Side-chain replacements in a nanobody directed at an Hpt domain-containing protein

A tyrosine stood out on the helical site addressed here, alongside several acidic side chains and a nonpolar patch of leucine, isoleucine, alanine and phenylalanine. The target was an Hpt domain-containing protein from Roseobacteraceae, and the binder was a nanobody. All structures and binding effects were model predictions, and experiments might show otherwise.

Target sequence: MCRQISRSPLQRLLVAIGGGRDDLDELRSEYLSMAPELVQRLIGAHARGDLETLRITAHELKYNARDFGAEDLADLCEALERRARQGADIDRGELDKIAAAEENARVLLARLDLSDV

Starting nanobody: QVQLQESGGGLVQPGGSLRLSCAASGSLFRIYAMGWYRQTPGNQRELVATIFSSGSTNYADSLKGRFTISRENAENTVYLQMNSLKPEDTAIYYCKYLARGDEGFMTQYWGQGTQVTVSS

The two are predicted to dock like this:
Amino acid sequence: MCRQISRSPLQRLLVAIGGGRDDLDELRSEYLSMAPELVQRLIGAHARGDLETLRITAHELKYNARDFGAEDLADLCEALERRARQGADIDRGELDKIAAAEENARVLLARLDLSDV
Amino acid sequence: QVQLQESGGGLVQPGGSLRLSCAASGSLFRIYAMGWYRQTPGNQRELVATIFSSGSTNYADSLKGRFTISRENAENTVYLQMNSLKPEDTAIYYCKYLARGDEGFMTQYWGQGTQVTVSS
């Protein structure tokens, strides 16, 4: 997996939170804990046929991923959100792609030096 | 729309205490951090304290030990306990929430401010 975390969204997030890199690091830690839980929620909602929970969860993960520059993950979540809103069939392979993208983003984001933002 | 309402400001003698509170009203939203800033005329707002949804706190170094930030999770309310107040603590105190609204974007929400005056 060769995709990098985009820095432009992180710079915008830093501005939005008032410029503190310690605060950005705290928000990163919260994201790293929350994102895998959201993926598990997507998987469970799909298994139950719960399109409303799937849509809401994809929406949440999409914006969190964008805030932290995980653009591939965000794009996958946007597509899932759109399909769920339309009532489309959603296969498990789409969720597997999201899970893999989340894991990749999590590893890259955990190692990112926030002083470079 | 989210609206923040501050209370608890006022006039106090040096050495006294005040407790500020700030509550959010409006639609459901997710709160990531709540905090207090203060501003004197001619100066930029400066951090007083922040509390994150994790419970972690961050204080301005000069205020640690005298001021305590806390929150009430069930009501999305943040408090600032200010003890041993000094004339230099005189300022407008603003609450700030860092939250995600219905549109999904993380946004700073600011209160209107509450005046704290410590009369020497």

Numbering ran sequentially along each chain and followed no antibody scheme. Residues belong to the nanobody unless marked as the target's. Each trial was compared with the parent sequence, the best design up to that point.

Trial 1. Isoleucine in place of Phe52 in CDR2, with aspartate in place of Glu103 in CDR3, gave a better predicted binder, which became the parent sequence. Ile52 still lay against target Asp23 and Glu26 but no longer met target Leu27, while either acid at position 103 only grazed target Tyr63. The nanobody shifted, so that Tyr32 reached target Leu13 and moved its hydrogen bond from target Asn64 to Asp67. This reseating may have helped, but neither replacement was tested alone.

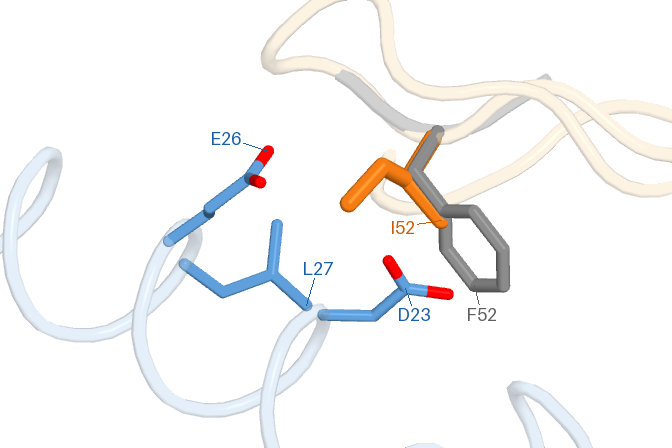
Isoleucine (orange) in place of Phe52 (gray) near target Asp23, Glu26 and Leu27 (blue), with the old binder laid onto the new pose. Throughout, dashed lines are the polar contacts of just the one model drawn; the text follows the consensus of the predictions, so the two can differ.

Trial 2. With lysine in place of Arg100 and histidine in place of Gly104, both in CDR3, predicted affinity decreased sharply. Arg100 had rested on target Tyr63 and formed a salt bridge with target Asp67, whereas Gly104 had made only marginal contact. The variant could not be placed reliably, leaving the cause unresolved.

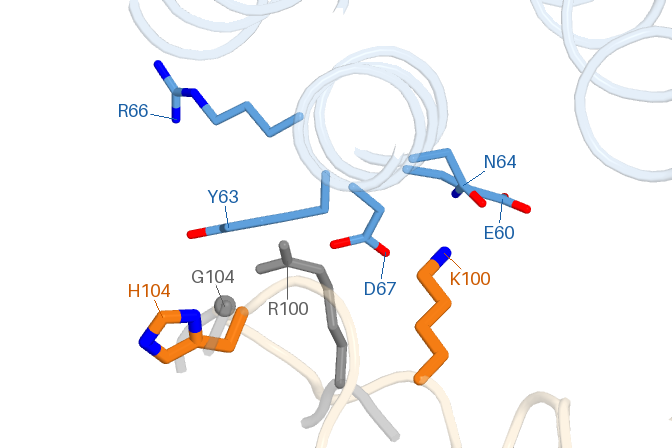
Lysine in place of Arg100 and histidine in place of Gly104, near target Tyr63, Asn64 and Asp67.

Trial 3. Histidine in place of Tyr32 in CDR1, with tyrosine in place of Leu98 in CDR3, was inferior by the score. In a shifted pose, His32 kept the hydrogen bond to target Asp67 but lost packing against that residue and target Leu27. Tyr98 retained leucine's contact with target Ala16 and added target Leu13. The smaller, more polar ring at position 32 may have covered the nonpolar patch less well, although its effect was not isolated.

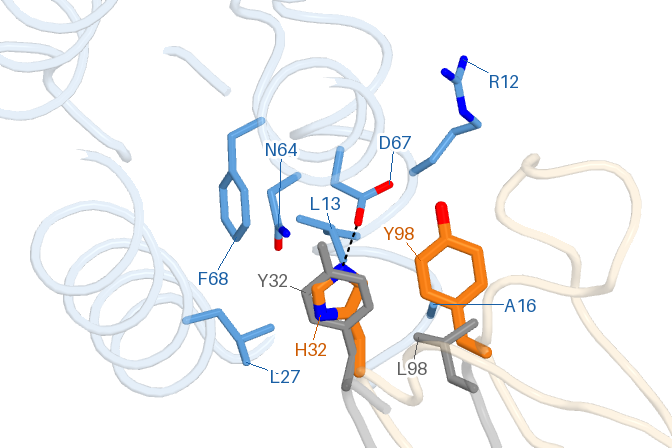
Histidine in place of Tyr32 and tyrosine in place of Leu98, near target Leu13, Ala16, Leu27 and Asp67.

Trial 4. Lysine in place of both Arg30 and Ser53, with histidine in place of Met106, produced a far poorer predicted binder. Arg30 in CDR1 and Ser53 in CDR2 had engaged target Glu30 through a salt bridge and a hydrogen bond, respectively, and Met106 in CDR3 had leaned on target Leu13. No dependable pose emerged to show which replacement mattered.

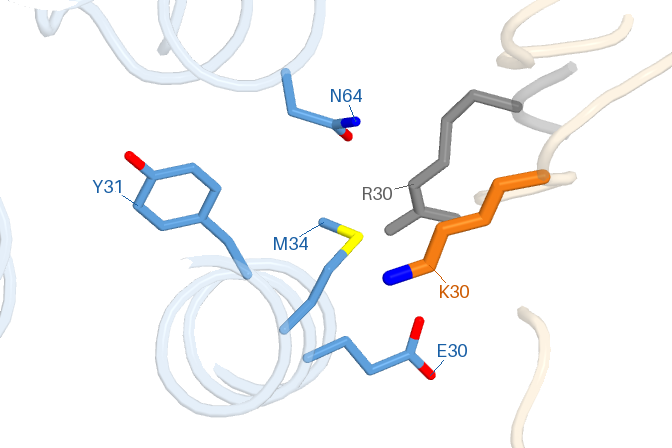
Lysine in place of Arg30, near target Glu30 and Asn64.

Trial 5. Lysine in place of Leu98 greatly decreased predicted affinity. Leucine had sat against target Ala16, and the variant's binding position was uncertain. A charged amine was probably costly to bury beside this nonpolar surface.

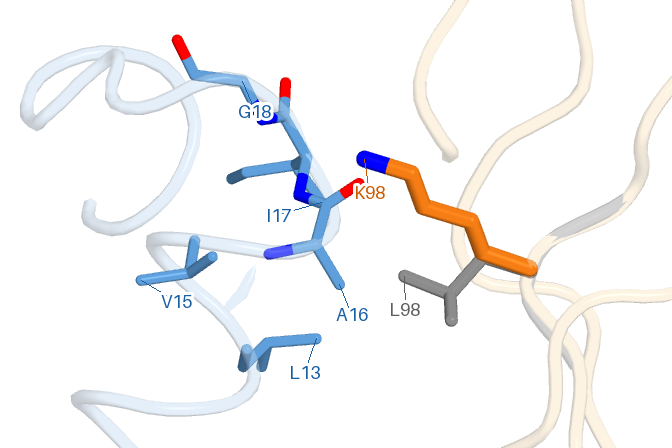
Lysine in place of Leu98, overlaid on the earlier pose near target Leu13, Ala16 and Ile17.

Trial 6. A design with proline in place of Tyr32 and glycine in place of Arg100 was far inferior by the score. It had no trustworthy pose. Proline could reproduce neither tyrosine's spread across target Leu13, Leu27 and Phe68 nor its hydrogen bond, and glycine could not form the salt bridge to target Asp67. This trial alone could not separate those losses.

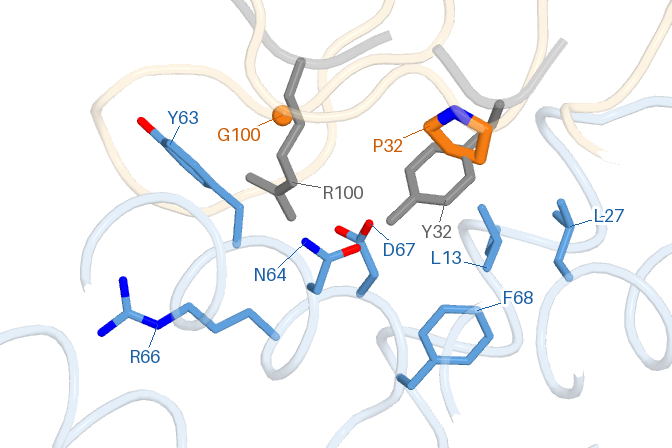
Proline in place of Tyr32 and glycine in place of Arg100, near target Leu13, Tyr63, Asp67 and Phe68.

Trial 7. Lysine in place of Phe29, glutamine in place of Ser53 and leucine in place of Ser54 left predicted affinity about unchanged, and the parent sequence was retained. Position 29 in CDR1 lost contact with target His59, Glu60 and Tyr63. The serines' hydrogen bonds to target Glu26 and Glu30 also disappeared, as did some Tyr32 packing. New contacts, including a hydrogen bond from Ser56 to target Asp23, may have compensated.

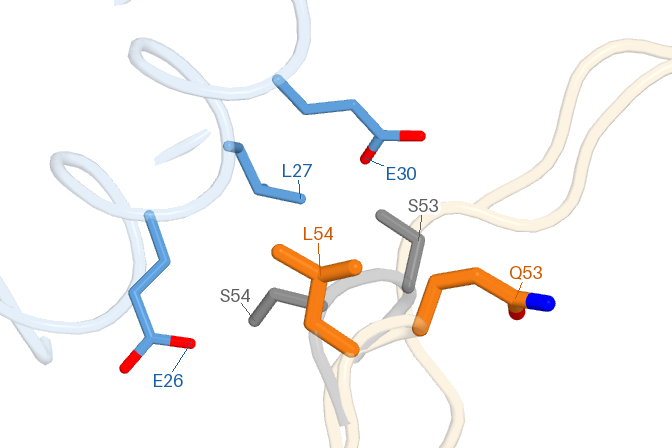
Glutamine in place of Ser53 and leucine in place of Ser54, near target Glu26, Leu27 and Glu30.

Trial 8. Arginine in place of Ser53 made a far poorer predicted binder. Serine had hydrogen-bonded to target Glu30, yet the complementary charge of arginine yielded no convincing complex. Because losing that bond had been tolerated in trial 7, difficulty accommodating a long, charged side chain seemed the likelier cause.

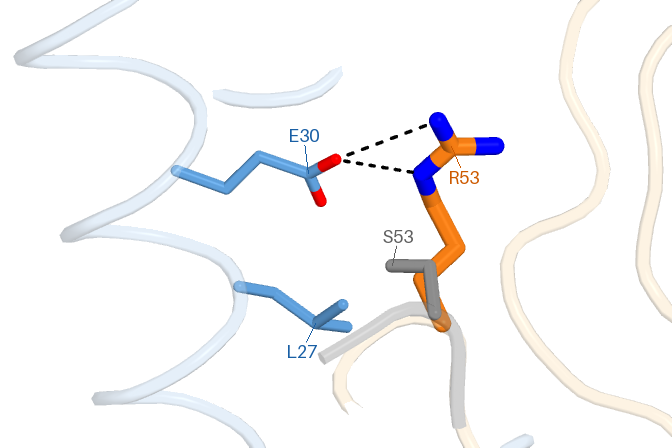
Arginine in place of Ser53, near target Leu27 and Glu30.

Trial 9. With histidine in place of Ile52, lysine in place of Ser54 and glutamine in place of Leu98, predicted affinity decreased steeply. Ile52 and Ser54 had both met target Glu26, and Leu98 had touched target Ala16. Making two nonpolar contact residues polar may have contributed, but the pose was too uncertain to tell.

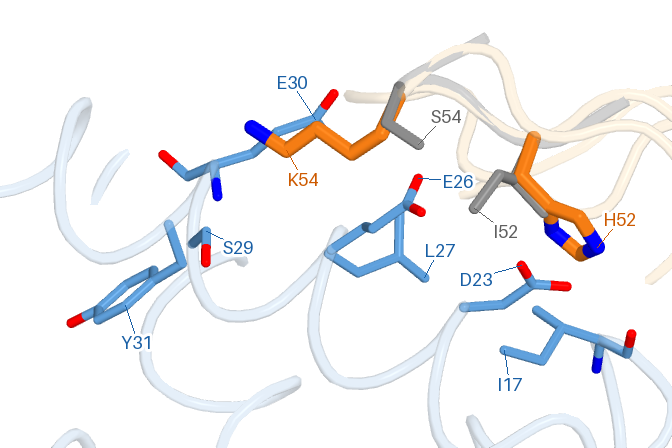
Histidine in place of Ile52 and lysine in place of Ser54, overlaid on the earlier pose near target Asp23, Glu26 and Glu30.

Trial 10. The combination of aspartate in place of Tyr32, glutamate in place of Ser53 and asparagine in place of Gly104 was far inferior by the score. No reliable arrangement was found. Carboxylates now occupied positions that had hydrogen-bonded to target Asp67 and Glu30, so charge repulsion plausibly compounded the loss of the aromatic ring.

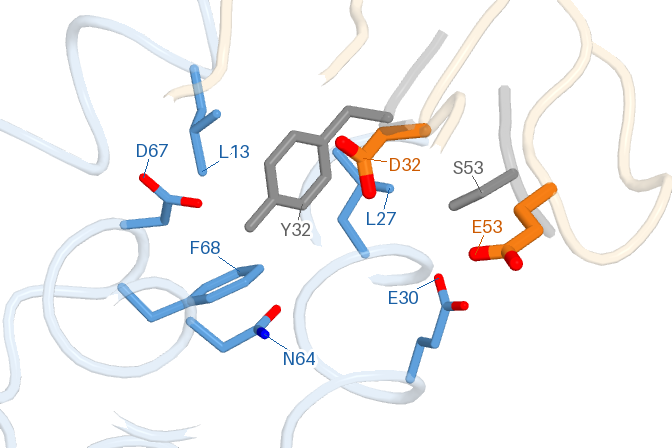
Aspartate in place of Tyr32 and glutamate in place of Ser53, near target Leu27, Glu30 and Asp67.

Trial 11. Tyrosine in place of Phe105 in CDR3 increased predicted affinity and was carried forward. Neither ring held a consistent contact with the target, so direct contacts did not explain the gain. Leu98 regained packing against target Ile17, suggesting an indirect effect on the loop.

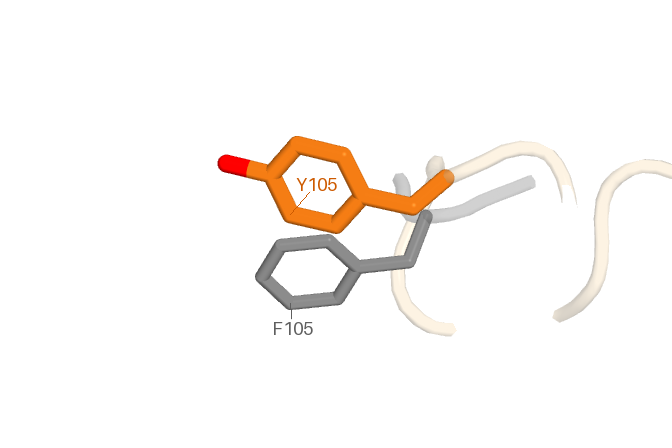
Tyrosine in place of Phe105, with no target residue close enough to be drawn.

Trial 12. Aspartate in place of both Tyr32 and Ile52, with valine in place of Ala33 in CDR1, gave a far poorer predicted binder. In the parent sequence, Tyr32 contacted target Asp67, Ile52 lay along target Asp23, Glu26 and Leu27, and Ala33 brushed target Ile17. The variant could not be positioned with confidence, possibly because acids again faced acids.

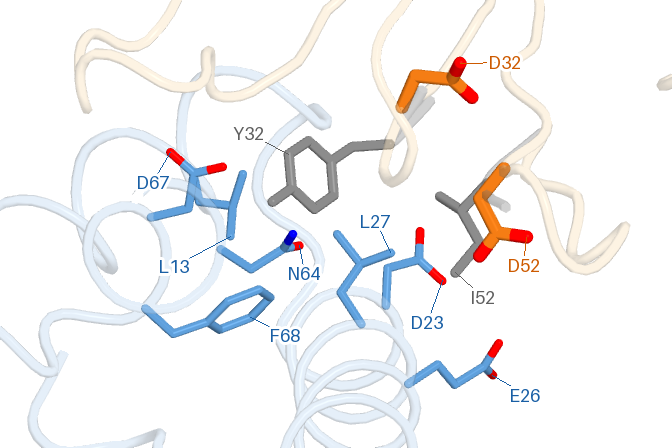
Aspartate in place of Tyr32 and Ile52, overlaid on the earlier pose near target Asp23, Glu26 and Asp67.

Trial 13. Glycine in place of Arg100, alone this time, was about equal by the score and was not adopted. The salt bridge to target Asp67 vanished and contact with target Tyr63 became slight. Meanwhile, Phe29, Tyr105 and Met106 gained contacts with target Tyr63, Arg66 and Ala16, respectively. The salt bridge thus appeared dispensable, pointing to Pro32 as the likelier problem in trial 6.

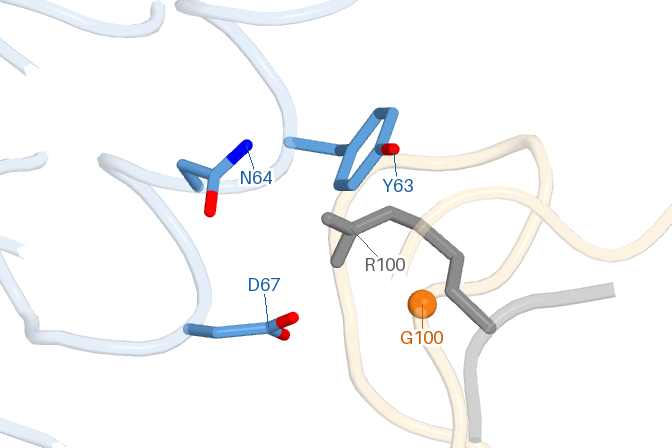
Glycine in place of Arg100, near target Tyr63, Asn64 and Asp67.

Trial 14. With methionine in place of Ser56, arginine in place of Asn58 and asparagine in place of Leu98, predicted affinity decreased. In CDR2, Met56 exchanged a hydrogen bond to target Glu26 for packing, Arg58 turned a hydrogen bond to target Asp23 into a salt bridge, and Ser54 lost its hydrogen bonds. Asn98 bonded to the backbone of target Ala16 but left target Ile17. The losses apparently outweighed the gains.

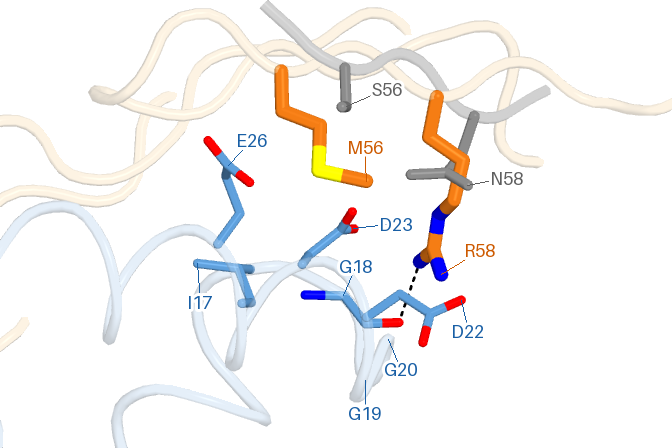
Methionine in place of Ser56 and arginine in place of Asn58, near target Asp23 and Glu26.

Trial 15. Isoleucine in place of Leu28, serine in place of Phe29 and threonine in place of Ser56 made a better predicted binder, the new parent sequence. Neither CDR1 position engaged the target steadily before or after. Thr56 preserved the hydrogen bond to target Glu26 and added packing there, plausibly through its extra methyl group, although the gain could not be assigned to one replacement.

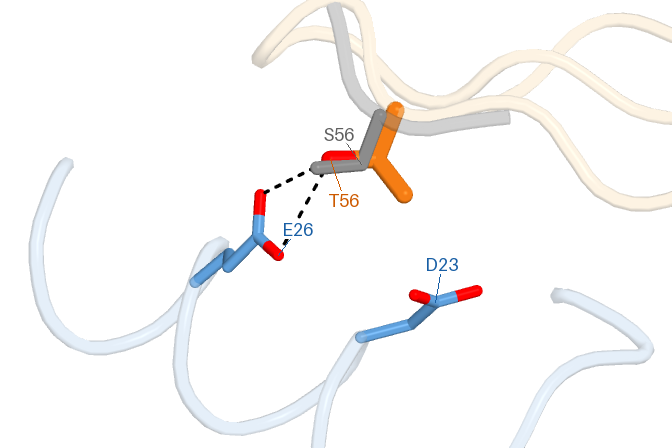
Threonine in place of Ser56, near target Asp23 and Glu26.

Trial 16. Arginine in place of Tyr32, tyrosine in place of Arg100 and serine in place of Asp103 greatly decreased predicted affinity. Arg32 formed a salt bridge with target Asp67 and a hydrogen bond to target Asn64, but gave up target Leu13, Leu27 and Phe68. Tyr100 engaged target Tyr63 and Asp67, Ser103 made no lasting contact, and Arg30 lost its salt bridge. The new polar contacts seemingly could not repay the lost nonpolar packing.

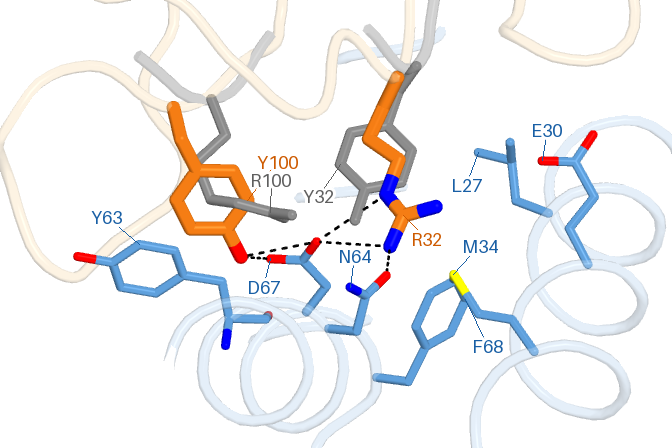
Arginine in place of Tyr32 and tyrosine in place of Arg100, near target Tyr63, Asn64, Asp67 and Phe68.

The best design came from trial 15 and carried Ile28, Ser29, Ile52, Thr56, Asp103 and Tyr105. It was a far better predicted binder than the starting nanobody, with an interface modelled at moderate confidence.

Final nanobody: QVQLQESGGGLVQPGGSLRLSCAASGSISRIYAMGWYRQTPGNQRELVATIISSGTTNYADSLKGRFTISRENAENTVYLQMNSLKPEDTAIYYCKYLARGDDGYMTQYWGQGTQVTVSS

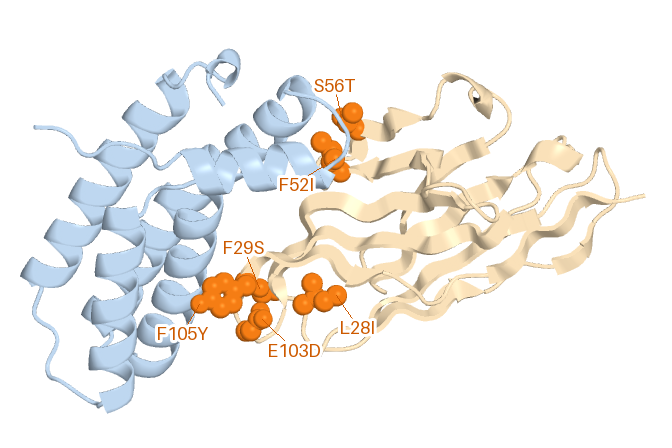
The final complex, with the target pale blue, the nanobody pale orange and side chains differing from the start as orange spheres.

Overall, the predictions favored nonpolar cover for the target's hydrophobic patch and mostly neutral partners for its acids. Tyr32 supplied both, spanning target Leu13, Leu27 and Phe68 while hydrogen-bonding to target Asp67. Ala33, Leu98 and Met106 added nonpolar packing. Along target Asp23, Glu26 and Glu30, the favored CDR2 combined aliphatic Ile52 with small hydrogen-bonding side chains at Ser53, Ser54, Thr56 and Asn58. Arg30 and Arg100 provided salt bridges, although the latter appeared dispensable. The clearest things to avoid were lysine at position 98 and arginine at position 53, each tested alone. Combined replacements also argued against removing Tyr32, making position 98 polar, or setting acids opposite the target's acids.